# Antibody variants against a DUF4325 domain protein

The target is a DUF4325 domain-containing protein from Fusobacteriaceae: MTIKIINFIEHGPEVLFNKISENLKKKKNIILDFHSLESLNYGFLEESIGKLLDSYTFEALQFKITFKNVDVGIKEMLAKIIKEKSL

The starting binder is an antibody Fv: VH: QVQLVQSGAEVKKPGASVKVSCKASGYNATPQMIHWVRQAPGQGLEWVGWIIINTGIIFYAQKFRGRVTMTRDTSISTAYMELSRLRSDDTAVYYCARVGAVSDGVLKMYWGRGTLVTVSS VL: QAVLTQPPSVSGAPGQRVTISCTGSSSNIGGIYRVHWYQQLPGTAPKLLIYGDNKRASGVPDRFSGSKSGTSASLAITGLQAEDEADYYCQSFDRSRDGNVFGGGTQLTVL

The predicted pose of the binder on its target:
């Protein structure tokens, strides 16, 4: 399942979170594609992808989720979220 | 079943370095985040840092930056914590720990038995 | 002084309910960070008890529960048993220290 992050920017982080969660519950492998995004609001990432760490270990998410086309600035934000929210 | 096997107790002099190992058995192909937590005799828990074995990505507590180095050897599923310029107040049991999911959304934490590091003149 | 404040000790009789408080600040519990609880039996490594504020780790009986409100968290133990006699630690991420912090620990005595 490929989820293009740019298609969710205008719909908000909760819509993205629900889409990812729905597919994780169906035990599907997920590709999060950040194509065309050079920057992204930290709050958007925290409330969508970061919120997954409330219910999943970082290790469990790494099995199911592949990150593609991630700009360095977004990588840094994702790393900060993992640092702060991982158990 | 997952086990974390730590290296044996160490006695060191002030100013020396110590390297503690933590080998994960019951291999899982996934990246593993290994936490290091220490406990001085009669005291509480103190977080030292973590390392992700597969990637080598690290994060150290501010207190230990400049003195701690965490490394790994993926071929033997082993994480290492090295602490330099030892002081007497570094005397503690050093634990490694990891988190795993035992079912969908249910977590368990696995701890090594601890490695006593004694720093005395 | 510990970043997260816990009472040094609490006690209760078998079958009763006890609570252990964990008081933080806006830089940790009061922010977006989850609270985790650990049990440490004498002479053993710690054990994860509660994670993500209120979720029980695997094998933890339902008489253990966690909650969070404002800058504080609480661990509740009902139906207190002799084997619950242990040290209990809360833990959260703290943005001002840029890392994980533990409470000072609470020694639970079962009378």
């Amino acid at each position: 399942m490929t989820i293009k992050i740019i298609n969710f920017i205008e719909h908000g982080p909760e819509v993205l979170f629900n889409k990812i969660s729905e597919n994780l519950k169906k035990k599907k492998n997920i590709i999060l594609d950040f194509h065309s995004l050079e920057s992204l609001n930290y709050g958007f990432l925290e409330e969508s992808i970061g919120k997954l760490l409330d219910s999943y270990t970082f290790e469990a998410l790494q099995f199911k989720i592949t990150f593609k086309n991630v700009d360095v600035g977004i990588k840094e934000m994702l790393a900060k979220i993992i640092k702060e929210k991982s158990l | 079943q997952v086990q974390l096997v730590q290296s044996g107790a160490e006695v060191k002099k002030p100013g020396a370095s110590v390297k503690v190992s933590c080998k994960a058995s019951g291999y899982n192909a996934t990246p593993q985040m290994i936490h290091w937590v220490r406990q001085a005799p009669g005291q509480g828990l103190e977080w030292v840092g973590w390392i992700i074995i597969n990637t080598g990505i690290i994060f150290y507590a501010q207190k230990f930056r400049g003195r701690v180095t965490m490394t790994r050897d993926t071929s033997i599923s082993t994480a290492y914590m090295e602490l330099s310029r030892l002081r007497s107040d570094d005397t503690a049991v050093y634990y490694c720990a990891r988190v795993g999911a035992v079912s969908d959304g249910v977590l368990k934490m696995y701890w090594g038995r601890g490695t006593l590091v004694t720093v005395s003149s | 002084q510990a970043v997260l404040t816990q009472p040094p000790s609490v006690s209760g009789a078998p079958g009763q309910r006890v609570t252990i408080s964990c008081t933080g600040s806006s830089s940790n519990i009061g922010g977006i960070y989850r609270v985790h609880w650990y049990q440490q039996l004498p002479g053993t490594a710690p054990k994860l008890l509660i994670y993500g504020d209120n979720k029980r780790a695997s094998g933890v009986p339902d008489r253990f529960s966690g909650s969070k409100s404002g800058t504080s968290a609480s661990l509740a133990i009902t139906g207190l048993q002799a084997e619950d006699e242990a040290d209990y630690y809360c833990q959260s991420f703290d943005r001002s220290r840029d890392g994980n912090v533990f409470g000072g620990g609470t020694q639970l005595t079962v009378l």

The site includes helical residues between L53 and F63, a short loop at Y56 and T57, and a strand at T66 and F67. It also takes in a helical stretch from K75 to K83 and the tail from E84 to L87, mixing hydrophobic side chains with charged ones.

Binder residues carry H: for the heavy chain or L: for the light chain, and are numbered sequentially along each chain. Residues without a prefix belong to the target. Every structure and binding outcome here comes from prediction, and none has been measured. Each trial alters the current lead, meaning the best design so far.

## The loops facing F58, F63 and E84

In the starting design, H:G100 has no steady contact with the target, while L:Y33 lies against E84 and hydrogen-bonds to it. Would the antibody bind better or worse after H:G100V/L:Y33G?

Far better, the prediction says, and both replacements are carried forward. The valine rests against F63, the new glycine makes no lasting contact, and the binder shifts on the target. H:Q32 now reaches F63, H:W50 reaches A79, and H:H35 hydrogen-bonds to E59, while H:V99 lets go of T57 and L87. Covering F63 and removing a bulky ring could each help, but this trial alone cannot separate them.

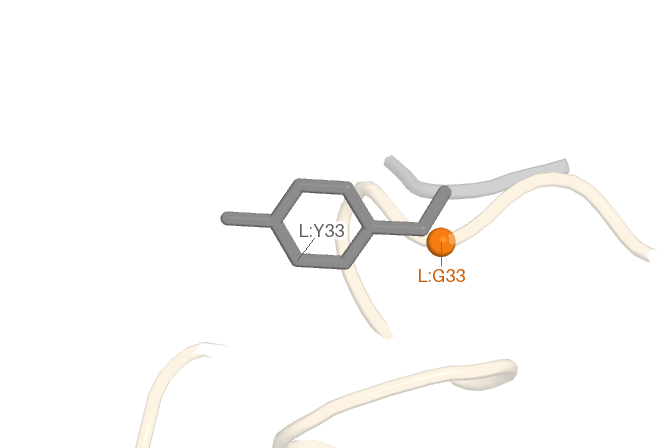
The L:Y33G site, with the old binder laid onto the new pose, shows the old side chain in gray and the new in orange; target residues are blue in close-ups, though none is near enough to draw here. Here and below, any dashes link polar atoms that lie close in one sampled model; the text goes by what most predictions agree on, which may be fewer bonds.

H:I52 sits against F58, and H:T55 shares a backbone hydrogen bond with K75. Is it true that H:I52K/H:T55G would leave binding unaffected?

No, predicted binding drops sharply, and the current lead stays. The lysine still touches F58, but the glycine loses the bond to K75. The pose moves, parting H:M33 from F58 and H:W50 from A79. A charged residue may suit this hydrophobic spot poorly, and glycine may loosen the loop. Either or both could be responsible.

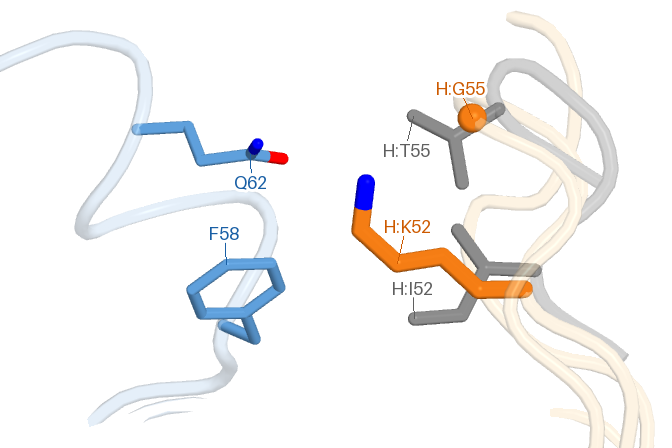
H:I52K/H:T55G is shown with target F58 and Q62, the old binder laid onto the new pose.

L:G33 has no regular partner on the target, and L:G33Y would restore the starting tyrosine. Is that variant a poorer binder than the current lead?

Yes, it is predicted to be far poorer, so glycine stays. The tyrosine regains its hydrogen bond and contact with E84, but L:I32 and L:R95 no longer lie against that residue, and L:R34 loses a hydrogen bond to the Y56 backbone. The ring seems to make its own contacts at its neighbors' expense. Since H:V100 is present in both designs, this comparison shows that the glycine matters in its own right.

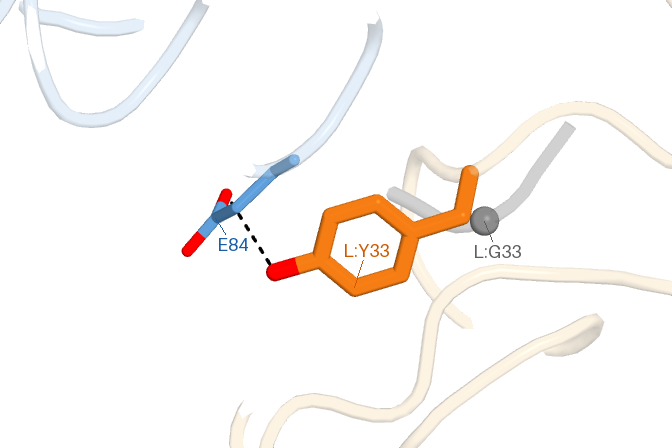
L:G33Y is shown beside target E84, the old binder laid onto the new pose.

## Along the K75 to K83 helix

The ring of L:F93 leans on K83 and E84, where the helix meets the tail. Would binding be better or worse after L:F93R?

Much worse, by the prediction, and phenylalanine is retained. The arginine forms a salt bridge with E84 and a hydrogen bond to the K83 backbone, but it also brings its positive charge close to that of K83. Elsewhere, H:H35 loses both E59 and L87, and H:Q32 leaves F63. Repulsion and the loss of a flat aromatic surface probably outweigh the new polar bonds.

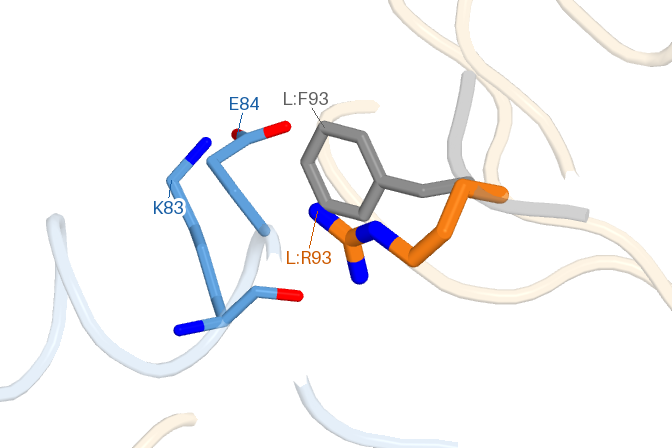
L:F93R is shown with target K83 and E84.

H:I57 nestles against K75, L78 and A79 on one face of the helix. Is it true that a replacement as mild as H:I57L would make no difference?

No, computed binding falls steeply, and the replacement is dropped. Leucine keeps only the contact with K75, and L:R95 also stops resting against E84. Isoleucine and leucine have the same size but branch at different carbons, so the fit here appears to depend on shape as well as hydrophobicity.

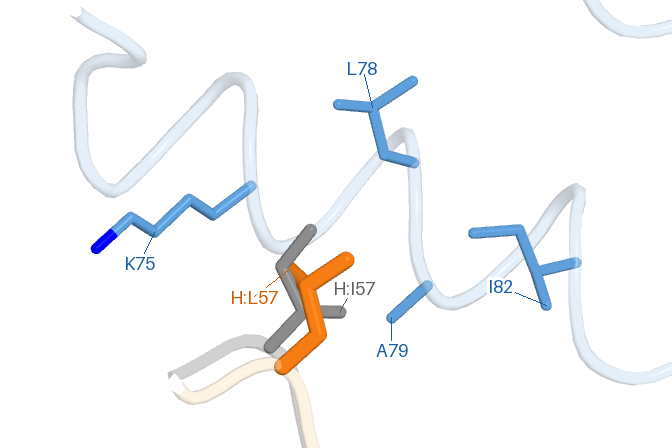
H:I57L is shown with target K75, L78, A79 and I82.

## Around E59 and F63

H:A101 only grazes A60 and F63. Is the H:A101P variant a poorer binder than the current lead?

No, it is predicted to be a better binder, and it becomes the current lead. The proline settles against F63, although H:L107 loses its contact with E59. Proline offers more nonpolar surface than alanine and restricts the backbone, which may hold the third heavy-chain loop in a shape that suits the aromatic ring.

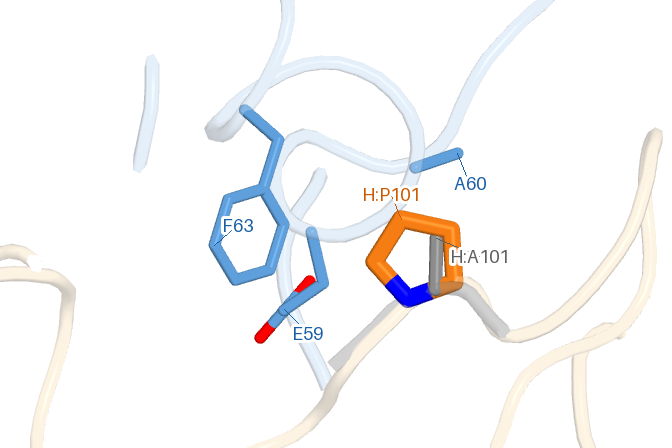
H:A101P is shown with target E59, A60 and F63.

H:M33 touches both F58 and S86 and has a backbone hydrogen bond with Q62. Would the antibody bind better or worse after H:M33H?

Far worse, as modelled, so methionine stays. The histidine gives up those partners for contact and a backbone hydrogen bond with E59. The binder shifts, bringing H:P31 against E59 and F63 but breaking the bond from H:H35 to E59 and drawing H:W50 off A79. A flexible, nonpolar methionine can probably fit between F58 and the tail in a way that a rigid, polar ring cannot.

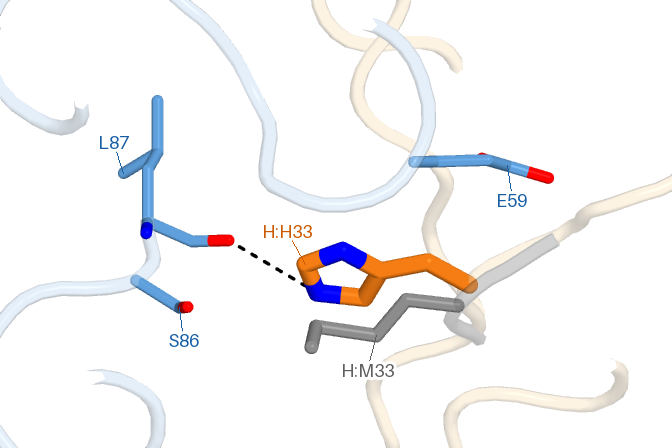
H:M33H is shown with target E59, S86 and L87, the old binder laid onto the new pose.

In the current lead, nearby H:P31 makes no consistent contact with the target. Is it true that H:P31K would leave binding as it is?

No, binding is predicted to rise, and the lysine joins the current lead. It lies along F63 and hydrogen-bonds to T66. H:Y27 also meets F63, H:Q32 bonds to Q62 and H:P101 reaches A60, while H:V100 comes away from F63. Lysine plausibly serves two purposes, with its carbon chain covering the ring and its polar tip reaching the strand. Removing proline may also let the loop adjust.

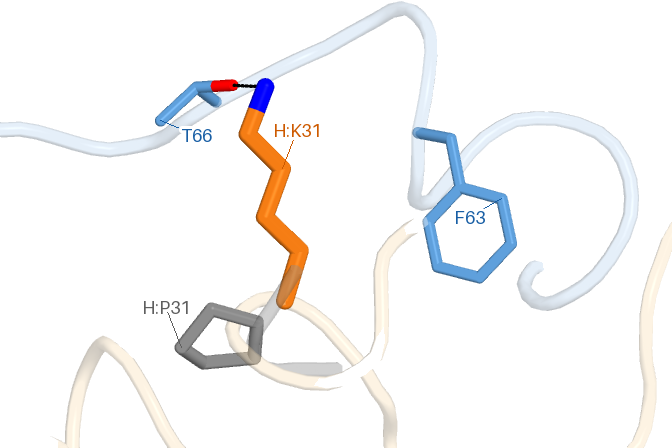
H:P31K is shown with target F63 and T66.

## The helix end, the tail and the rim of the site

H:W50 spreads across A79, I82 and K83. Is the H:W50Y variant a weaker binder than the current lead?

Yes, it is expected to be much weaker, and tryptophan is kept. Tyrosine still touches K83 and adds a hydrogen bond to the A79 backbone, but it loses the close fit against A79 and I82. H:F59 picks up a contact with A79. Neither that nor the new bond seems to make up for the broad surface of the indole.

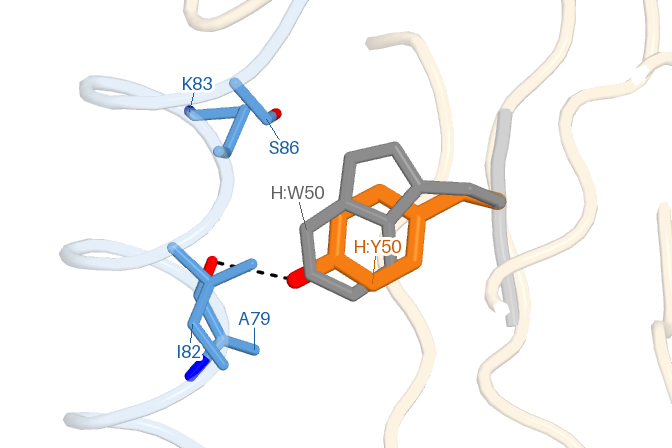
H:W50Y is shown with target A79, I82, K83 and S86.

L:R95 lies against E84 and forms a salt bridge with it. Would binding be better or worse after L:R95K?

Neither, it is predicted to be similar, and the current lead keeps arginine. Lysine preserves the salt bridge without fitting as closely against E84, which suggests that the extra contact made by arginine is worth little.

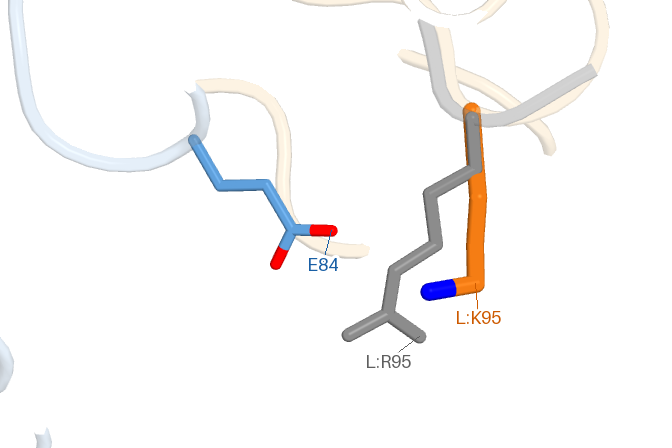
L:R95K is shown beside target E84.

The framework residue L:Y51 just brushes L87, the last residue of the target sequence. Is it true that L:Y51F would leave binding unaffected?

Yes, modelled binding is essentially unaffected, and the replacement is not adopted. Phenylalanine touches L87 just as lightly. The tyrosine hydroxyl has no steady hydrogen bond to the target, so there is presumably little to lose by removing it.

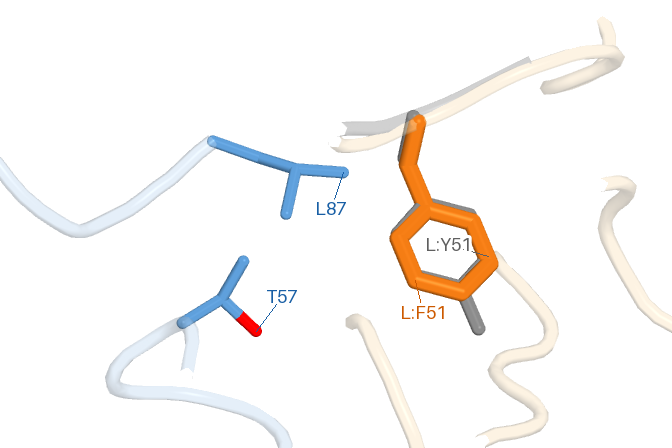
L:Y51F is shown with target T57 and L87.

H:K31 touches F63 and bonds to T66, while L:I32 rests on E84. Is the H:K31A/L:I32L variant a poorer binder than the current lead?

Yes, it is computed to be poorer, and neither replacement is kept. Neither new side chain holds a contact with the target. H:Y27 leaves F63, H:Q32 loses its bond to Q62, and H:V100 returns to F63. This undoes much of what came with the lysine, making the alanine a plausible cause, but the leucine loses a contact too and their shares cannot be separated.

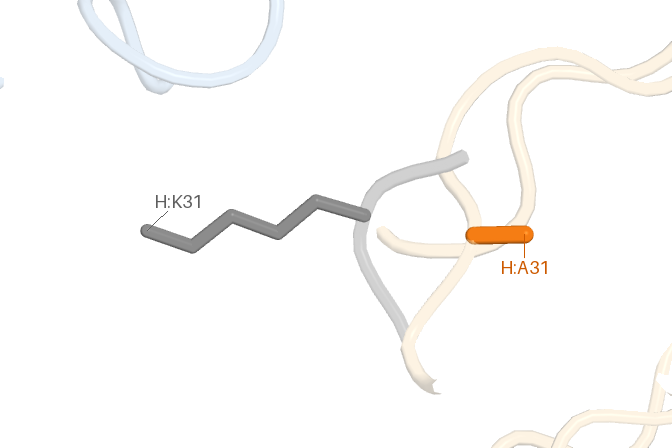
H:K31A is shown with the old binder laid onto the new pose and no target residue near enough to draw.

L:D98 forms a salt bridge with K83. Would the antibody bind better or worse after L:D98W?

Worse, according to the prediction, so aspartate stays. Tryptophan lies against K83 but cannot pair with its charge. H:F59 gains a contact with A79, and H:R72 moves away from the like charge of K75, yet the lost salt bridge appears to count for more.

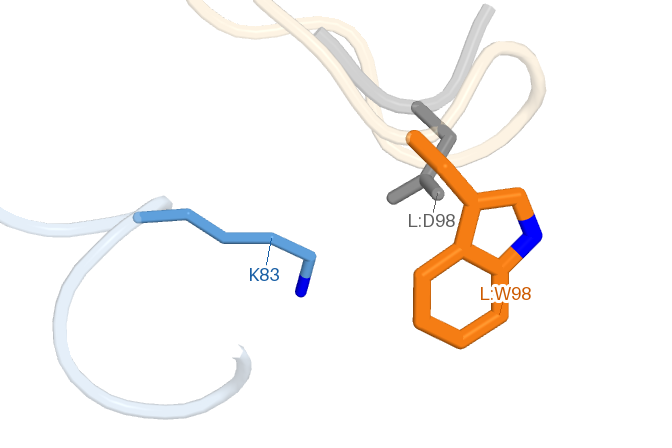
L:D98W is shown beside target K83.

L:R95 still has its contact and salt bridge with E84. Is it true that L:R95S, which removes the charge, would leave binding unchanged?

Yes, predicted binding is about the same, and the current lead stands. Serine makes no steady contact with the target. Taken with the lysine variant, this suggests that the salt bridge adds little, perhaps because water satisfies E84 about as well.

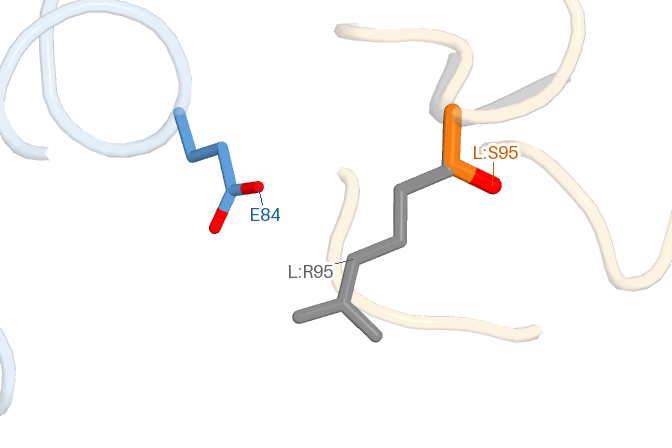
L:R95S is shown beside target E84.

H:W50 continues to cover A79, I82 and K83. Is the H:W50V variant, with a small nonpolar side chain there, a poorer binder than the current lead?

Yes, far poorer in the prediction, and it is set aside. Valine holds none of those contacts. H:Q32 also loses Q62 and F63, H:H35 loses its bond to E59, and H:R65 comes near the like charge of K83. As with tyrosine, the smaller side chain seems unable to stand in for tryptophan, which may help seat the rest of the heavy chain.

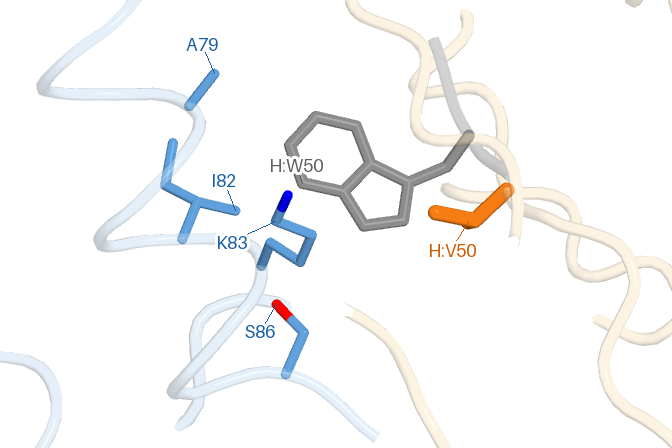
H:W50V is shown with target A79, I82, K83 and S86.

## The interface as a whole

Which design ranks highest?

It carries H:P31K/H:G100V/H:A101P/L:Y33G. It is predicted to bind far better than the starting design, and its interface is modelled with confidence.

Its sequence is: VH: QVQLVQSGAEVKKPGASVKVSCKASGYNATKQMIHWVRQAPGQGLEWVGWIIINTGIIFYAQKFRGRVTMTRDTSISTAYMELSRLRSDDTAVYYCARVVPVSDGVLKMYWGRGTLVTVSS VL: QAVLTQPPSVSGAPGQRVTISCTGSSSNIGGIGRVHWYQQLPGTAPKLLIYGDNKRASGVPDRFSGSKSGTSASLAITGLQAEDEADYYCQSFDRSRDGNVFGGGTQLTVL

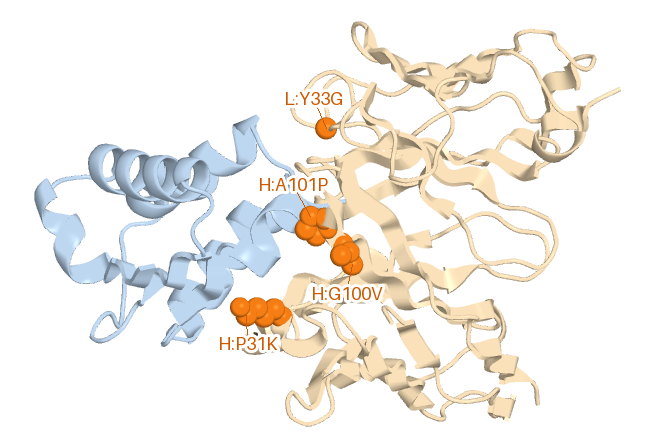
The whole final complex is shown with the target in pale blue, the binder in pale orange, and the side chains that differ from the start as orange spheres.

What does this target want from a binder?

The predictions favor closely fitted hydrophobic side chains along the K75 to K83 helix: a broad indole at H:W50, a beta-branched chain at H:I57 and an aromatic ring at L:F93. Against F58 they favor the flexible H:M33, accompanied by H:I52, although the latter is tested only together with H:T55.

Around F63, they favor proline at H:101 and a long side chain with a polar tip at H:31, where lysine also reaches T66. H:V100 belongs to the best design, but its own contribution is never isolated. In the light chain, they favor glycine over tyrosine at L:33 and a negative charge at L:98 to meet K83. There is more freedom at L:95, which accepts arginine, lysine or serine, and at L:51, which accepts tyrosine or phenylalanine.

The predictions argue against shrinking or reshaping the main hydrophobic side chains, placing a positive charge beside K83, and adding a hydrogen bond or salt bridge at the cost of the surrounding fit.